Designing a minibinder against a Sphingomonadales STAS domain-containing protein

The surface covered on this STAS domain-containing protein from Sphingomonadales was mostly helical, mixing leucines, glutamines and a tyrosine, with arginines in both the helices and an adjoining loop. A 67-residue minibinder lay across it, using three helices and its loop segments. All structures here were computed, and every verdict on binding is a prediction drawn from a modeled interface rather than a measurement.

Target sequence: MTPGRPPEKPQNEAKMIALPPICDRSAASALYPEIAEALGPAPLVLDASKVERIGQAVLQLLVSAARTEGGIAIHQPSPPVTAALQLTRLDHVVLEGGEA

Starting binder: QNLDTVEEVEEYIKQNGGKVSVEELEEYQYKFFGKNPPKPSLKLSKKEAREIKRAFVEGIIAKVLAQ

The predicted pose of the binder on its target:
């Protein structure tokens, strides 16, 4: 009766972590261990569709992750995310996955 | 109040009549966000982290002044 494995995540697909609506310093602290553990040779997909606010701590985390072997792929970056990346000139590093 | 997100920094600048310098905001953010939790597997140089913080503040000041 107690299935040890909830099957709601397609965990055998590309890894995806959802960014919370308020990506402040507290969110960065919570995301850091999840992202660090999920990073690997393939890009880690981050769902940014629900992000309403973003701060420099999460931006730094995204750049750090983008510079790893597999990097990251931002899925559906919301307007606040895109604007923040553009104003810091980090859009090419974070959205394109390139190194600068 | 934390000066972390774009909107928080934006609101602080507006409340001060747009008379906030980059250096002032960087000092304020440093007092609240001086600890950075980079794990060994995630690396960002001190220089790059500082450049991101500066660009963040500079960009928001410019955005507010354009309004």
């Amino acid at each position: 009766m107690t299935p040890g494995r909830p099957p709601e995540k397609p965990q055998n697909e590309a890894k995806m972590i959802a960014l919370p609506p308020i990506c402040d310093r507290s969110a960065a602290s919570a995301l850091y261990p999840e992202i660090a553990e999920a990073l690997g040779p393939a890009p880690l997909v981050l769902d940014a569709s629900k992000v309403e606010r973003i701060g420099q701590a999460v931006l730094q985390l995204l750049v750090s992750a983008a510079r790893t072997e597999g990097g990251i792929a931002i899925h559906q970056p919301s307007p606040p995310v895109t604007a923040a990346l553009q104003l810091t000139r980090l859009d090419h590093v974070v959205l394109e996955g390139g190194e600068a | 109040q934390n000066l972390d997100t774009v909107e928080e920094v934006e609101e602080y600048i507006k409340q001060n009549g747009g008379k906030v310098s980059v250096e002032e905001l960087e000092e304020y953010q440093y007092k609240f966000f001086g600890k950075n939790p980079p794990k060994p597997s995630l690396k960002l140089s001190k220089k790059e982290a500082r450049e991101i913080k500066r660009a963040f503040v500079e960009g928001i000041i410019a955005k507010v002044l354009a309004q």

At the start, binder residues 4 to 7 lay along the target loops carrying Asp24 and Arg53. The binder's second helix set Phe33 against target Arg25, and the loop after it reached target Tyr32 and Gln60. Its third helix spanned the target from Arg67 to Leu87.

The first step, Gly59Leu in the binder's third helix, greatly reduced predicted binding. The glycine had only grazed target Leu87, and the variant could not be placed on the target with confidence. There may have been too little room for a side chain. The starting design remained the running best.

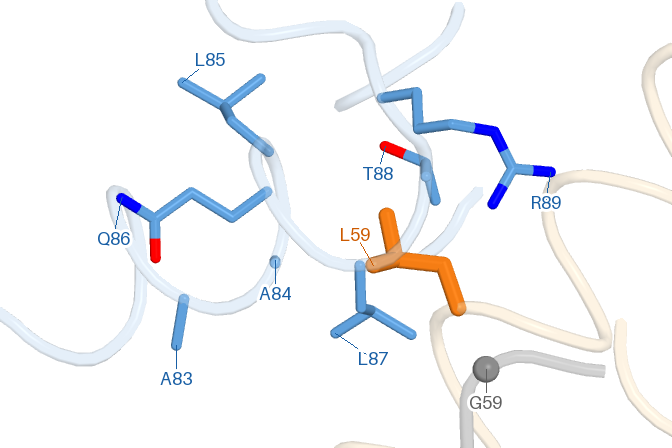
Gly59Leu is overlaid on the earlier pose near target Leu87 and Thr88, with the old residue gray, the new one orange and the target's residues blue. Dashes in these pictures mark polar contacts in a single prediction; the text counts only contacts that most of the models share.

Thr5Val with Lys43Gln was computed to be strongly unfavorable. Binder Thr5 had nestled among target Asp24, Arg53, Ile54 and Gly55, whereas binder Lys43 scarcely reached target Ser64. No reliable complex emerged. Valine keeps threonine's shape but lacks its hydroxyl, which may matter in such polar surroundings, though neither swap was tested alone.

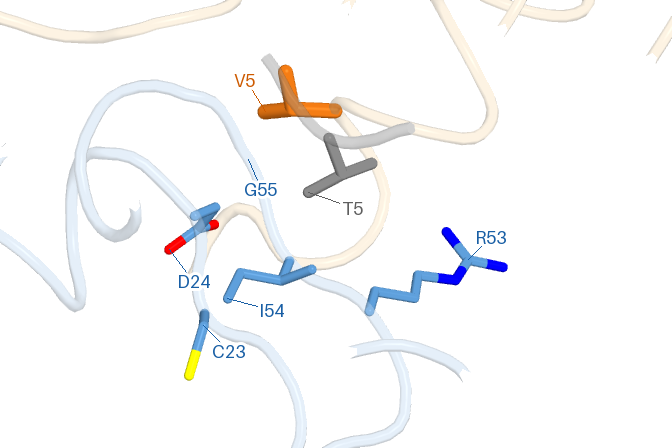
Thr5Val is overlaid on the earlier pose among target Asp24, Arg53, Ile54 and Gly55.

Next came Glu7Trp and Phe56Asn, which badly underperformed the start in silico. Binder Glu7 had formed a salt bridge with target Arg53, and the ring of binder Phe56 had rested on target Gly55, Gln56, Leu59 and Thr88. The variant's placement was uncertain. A small polar amide would probably fill that ring's site poorly, but the tryptophan could also have contributed.

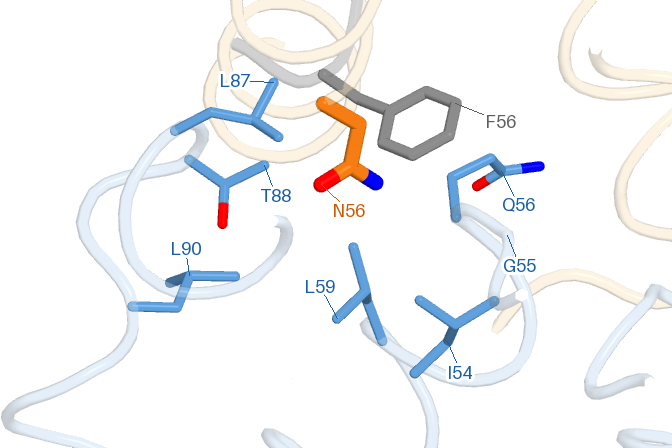
Phe56Asn is shown on the earlier pose beside target Gly55, Gln56, Leu59 and Thr88.

With Pro38Lys and Leu44Gln, both in the binder loop before the third helix, predicted affinity was far lower. The proline had made no lasting target contact, while the leucine had leaned on target Gln60. No dependable binding mode was found, so lost loop stiffness and lost hydrophobic contact both remained possible causes.

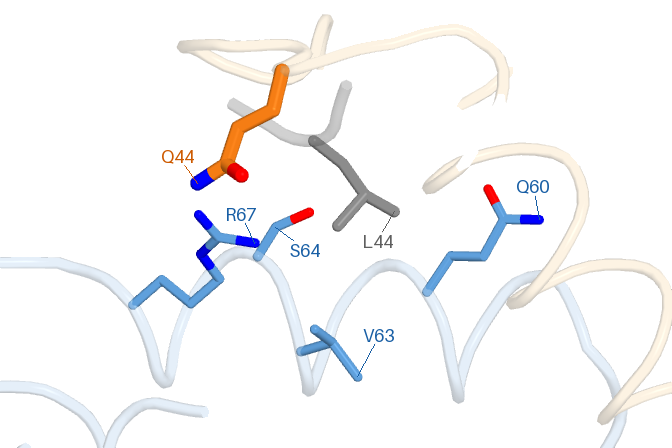
Leu44Gln is shown on the earlier pose near target Gln60, Val63 and Ser64.

Pairing Thr5Lys with Lys39Glu was expected to hurt binding. Binder Lys39 had no consistent partner, and the new complex was too uncertain to read. A long cation replacing binder Thr5 might sit badly beside target Arg53, although the charge reversal in the loop could not be ruled out.

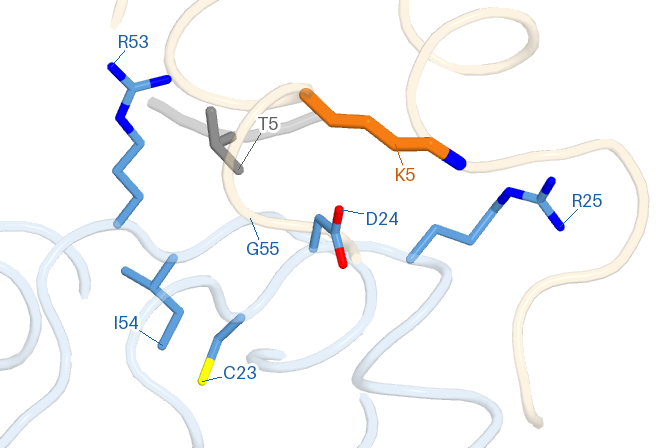
Thr5Lys is overlaid on the earlier pose near target Asp24, Arg25 and Arg53.

Glu7Lys and Leu44Lys together sharply reduced predicted binding and left no trustworthy pose. The first turned the salt-bridge partner of target Arg53 into a like charge, and the second put a charge where leucine had met target Gln60. Either could explain the loss. The start was still the running best.

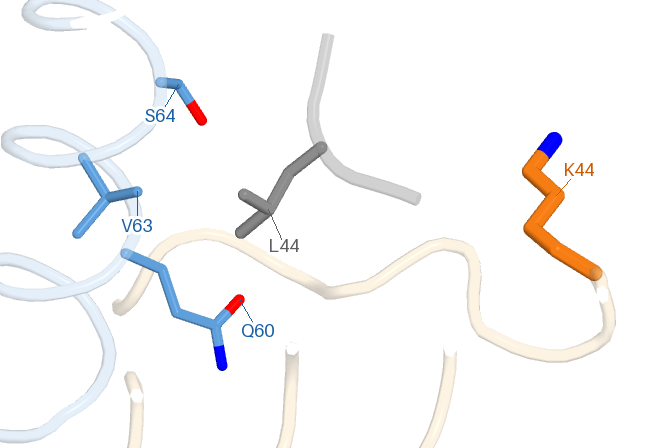
Leu44Lys is shown on the earlier pose beside target Gln60, Val63 and Ser64.

Glu7Phe and Leu44Ile together improved predicted binding. Binder Phe7 gave up the salt bridge but still lay against target Arg53, and aromatic rings generally pair well with arginine's flat, charged end. Binder Ile44 met target Val63 and Ser64 where leucine had met Gln60, while binder Leu42 lost its contact with target Ala36. This step could not divide the credit, and both swaps entered the running best.

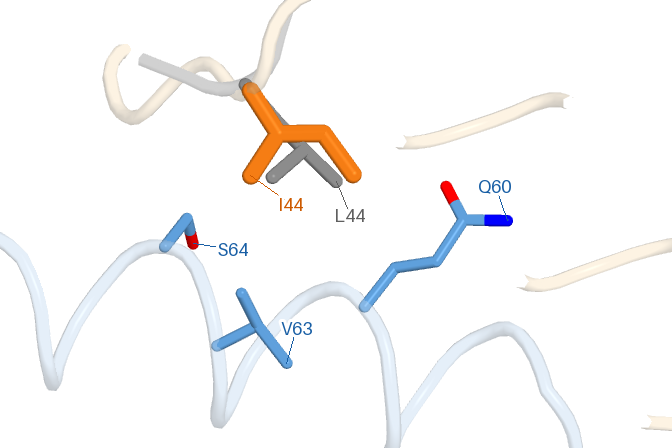
Leu44Ile is shown with target Gln60, Val63 and Ser64.

Lys39Leu, in the same binder loop, was computed to be favorable and was carried forward. Lysine had only brushed target Tyr32, whereas leucine settled against it. A branched hydrocarbon probably offered the aromatic ring a better surface than a flexible, charged chain did.

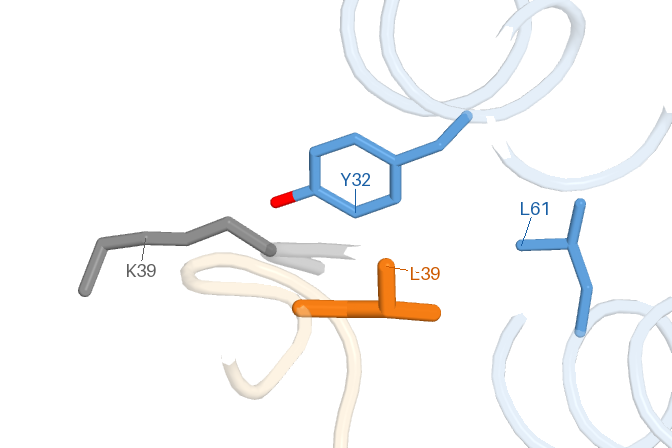
Lys39Leu is shown near target Tyr32 and Leu61, with the old binder overlaid on the new pose.

The step combining Phe33Ile and Ser41Pro underperformed the running best in silico and was dropped. Binder Phe33 had touched target Arg25 and Gln56, but isoleucine kept only Gln56. Proline lost the backbone hydrogen bond from binder Ser41 to target Tyr32, although binder Pro40 gained one to that tyrosine. Removing the ring from the arginine was a plausible cost, though inseparable from the loop change.

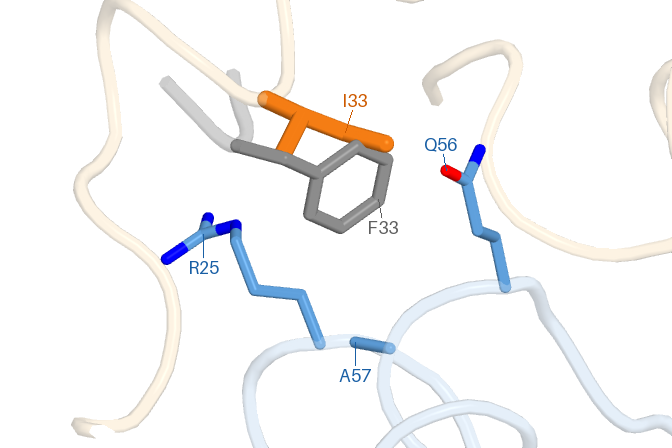
Phe33Ile is shown with target Arg25, Gln56 and Ala57.

For Asn36Phe with Gly59Tyr, predicted affinity was much lower, and the binder found no convincing placement. Binder Asn36 had hydrogen-bonded to target Arg25, which a phenylalanine side chain cannot do. Tyrosine put bulk near target Leu87, as leucine had earlier, so crowding may have added to the loss. Neither swap was kept.

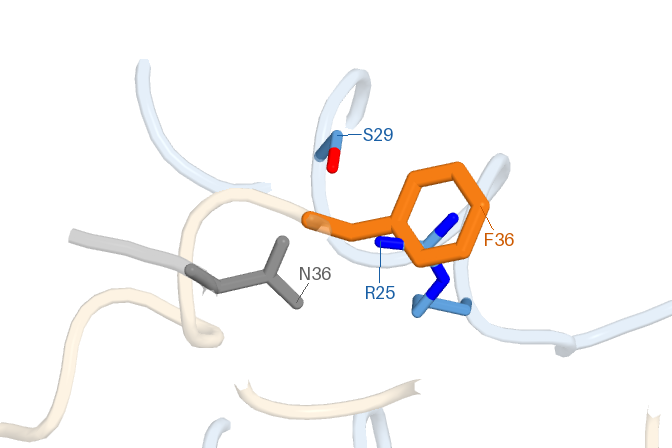
Asn36Phe is overlaid on the earlier pose near target Arg25 and Ser29.

Val6Ile with Lys53Thr was expected to help binding, and the pair joined the running best. Binder Ile6 preserved the backbone-to-backbone hydrogen bond with target Ile54 and, being a carbon larger, also reached target Ala84. Binder Thr53 stayed against target Gln56 and added a hydrogen bond to it. Either gain may have outweighed the contact lost between binder Ile52 and target Val63.

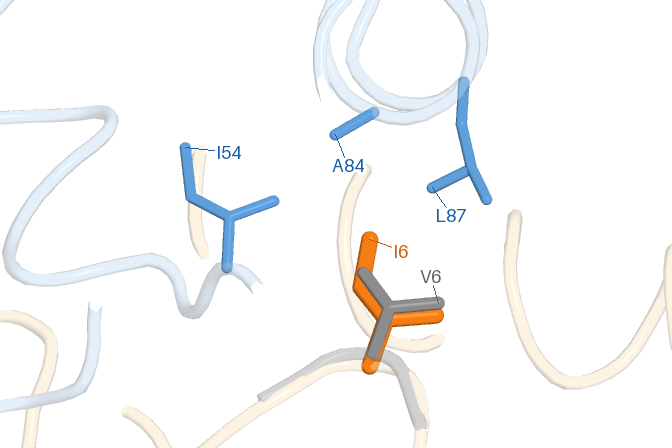
Val6Ile is shown with target Ile54, Ala84 and Leu87.

Leu39Pro plus Leu42Ile reduced predicted binding and was set aside. Binder Leu39 had by now spanned target Tyr32 and Leu61, but proline held only Tyr32. Binder Ile42 rested on target Ala36 and Ser64, where leucine had just skimmed Ser64 and Thr68. Elsewhere, binder Ile52 regained target Val63, and binder Phe32 lost a backbone hydrogen bond to target Arg25. The added contacts apparently did not repay the losses.

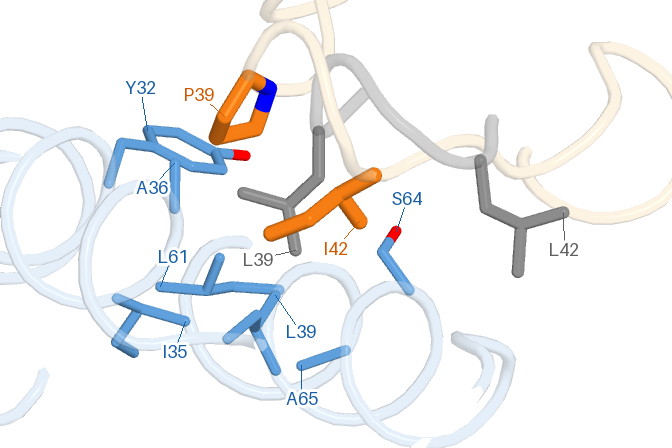
Leu39Pro and Leu42Ile are shown with target Tyr32, Ala36, Leu61 and Ser64.

Asp4His, near the binder's N-terminus, was computed to be highly unfavorable. The aspartate had sat close to the like charge of target Asp24, yet it also hydrogen-bonded to the backbone of target Arg25. Histidine touched both residues without making that bond, and the bond from binder Phe32 to target Arg25 disappeared too. Those bonds seemed to matter more than relief from repulsion, and aspartate stayed.

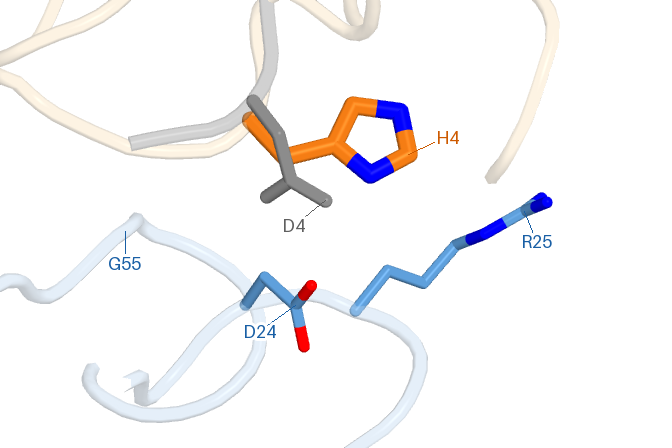
Asp4His is shown with target Asp24, Arg25 and Gly55.

After Leu42Gln, predicted binding was essentially unchanged, and the running best kept its leucine. Both side chains made only glancing contact with target Ser64, which suggested that this position contributed little. A new backbone hydrogen bond from binder Lys43 to target Arg67 brought no evident benefit.

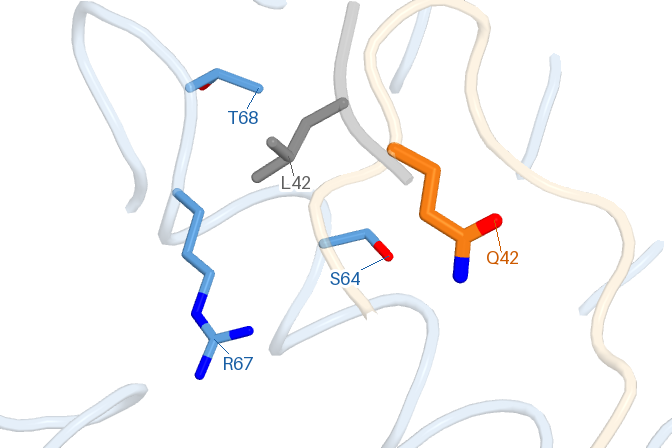
Leu42Gln is shown with target Ser64, Arg67 and Thr68.

Glu48Lys and Ile52Leu, in the binder's third helix, underperformed by a wide margin in silico. The glutamate's salt bridge with target Arg67 vanished, and lysine found no stable partner. Binder Leu52 kept target Gln60 and Leu90 and added Val63, while binder Ile60 lost target Leu87. Charge reversal looked the likelier cause, although it was not isolated. Both swaps were discarded.

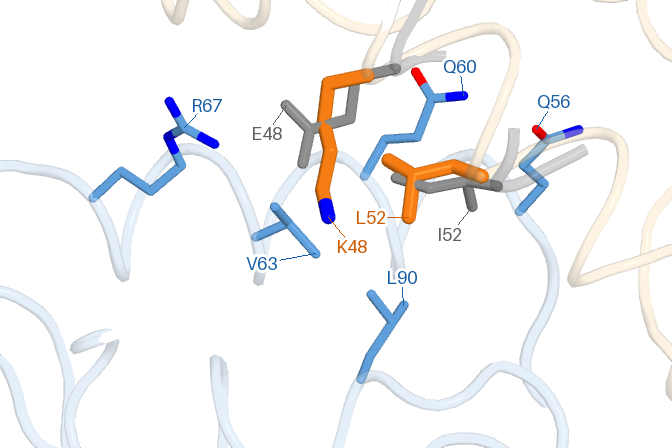
Glu48Lys and Ile52Leu are shown with target Gln60, Val63, Arg67 and Leu90.

Phe7Glu restored the binder's original residue and gave lower predicted affinity, so phenylalanine stayed. The glutamate lay against target Arg53 without recovering its salt bridge. Binder Thr5, Ile44 and Ile60 lost contact with target Gly55, Gln60 and Leu87, respectively, while binder Leu42 and Ile52 gained target Thr68 and Val63. This single swap supported a contribution from the ring itself, perhaps in seating the whole binder.

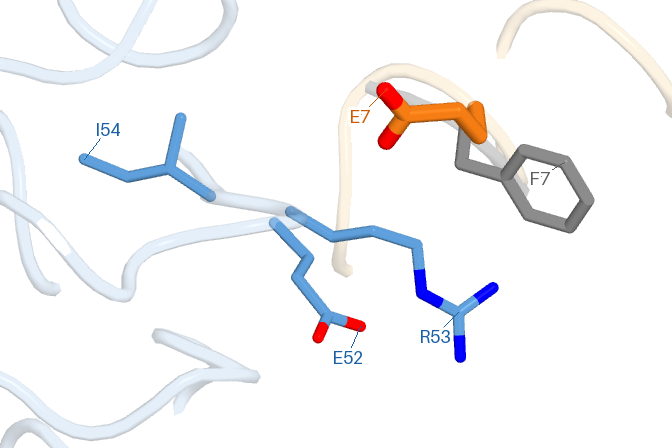
Phe7Glu is shown with target Glu52, Arg53 and Ile54.

Ile52Lys was expected to hurt binding severely and was not kept. The isoleucine had fitted against target Gln60 and Leu90, and the variant could not be positioned reliably. Bringing a charge into that partly hydrophobic patch was probably costly.

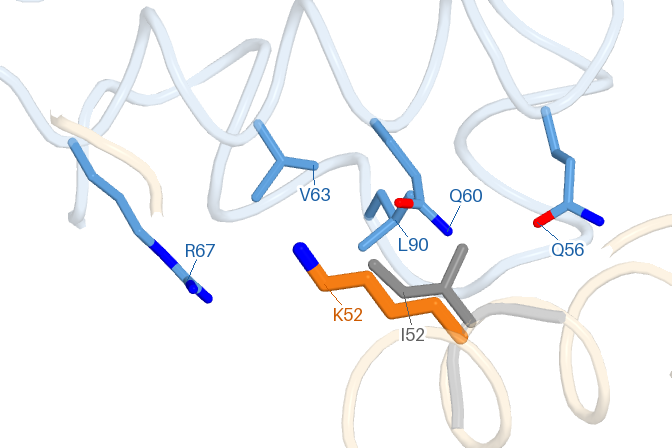
Ile52Lys is overlaid on the earlier pose near target Gln60, Val63, Arg67 and Leu90.

The best design overall carried Val6Ile, Glu7Phe, Lys39Leu, Leu44Ile and Lys53Thr. It far outperformed the start in silico, and its interface was modeled with confidence.

Final binder: QNLDTIFEVEEYIKQNGGKVSVEELEEYQYKFFGKNPPLPSLKISKKEAREITRAFVEGIIAKVLAQ

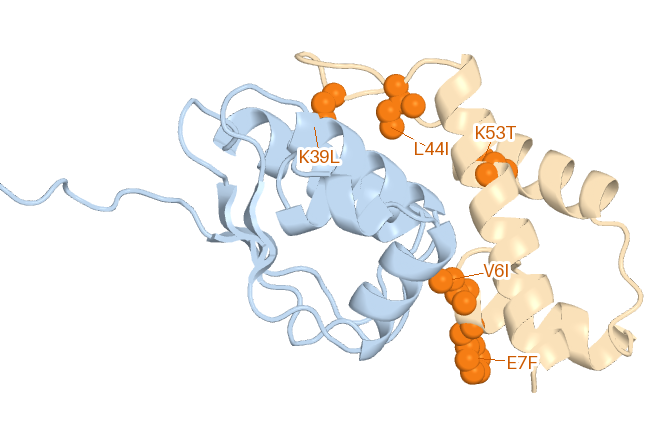
The final complex is shown with the target pale blue, the binder pale orange and the side chains that differ from the start as orange spheres.

Along the target's loops, the predictions favored a binder with Asp4 bonding to the backbone of target Arg25 and Phe7 lying against target Arg53. They also favored a leucine at binder position 39 to cover target Tyr32 and Leu61, a hydrophobic Ile52 by target Leu90, and glycine at position 59 beside target Leu87. Single swaps supported each of these preferences, and showed that position 42 tolerated glutamine.

Evidence from paired swaps was less direct. It favored the binder's small polar Thr5 by target Asp24, aliphatic Ile6 and Ile44 by target Ala84 and Val63, and aromatic Phe33 and Phe56 around target Gln56. It also favored Asn36 and Thr53 as hydrogen-bond partners for target Arg25 and Gln56, and acidic Glu48 opposite target Arg67. On the binder, the predictions argued against histidine at 4, lysine at 52 and bulk at 59, and more tentatively against polar side chains at 44 or 56 and positive charges facing the target's arginines.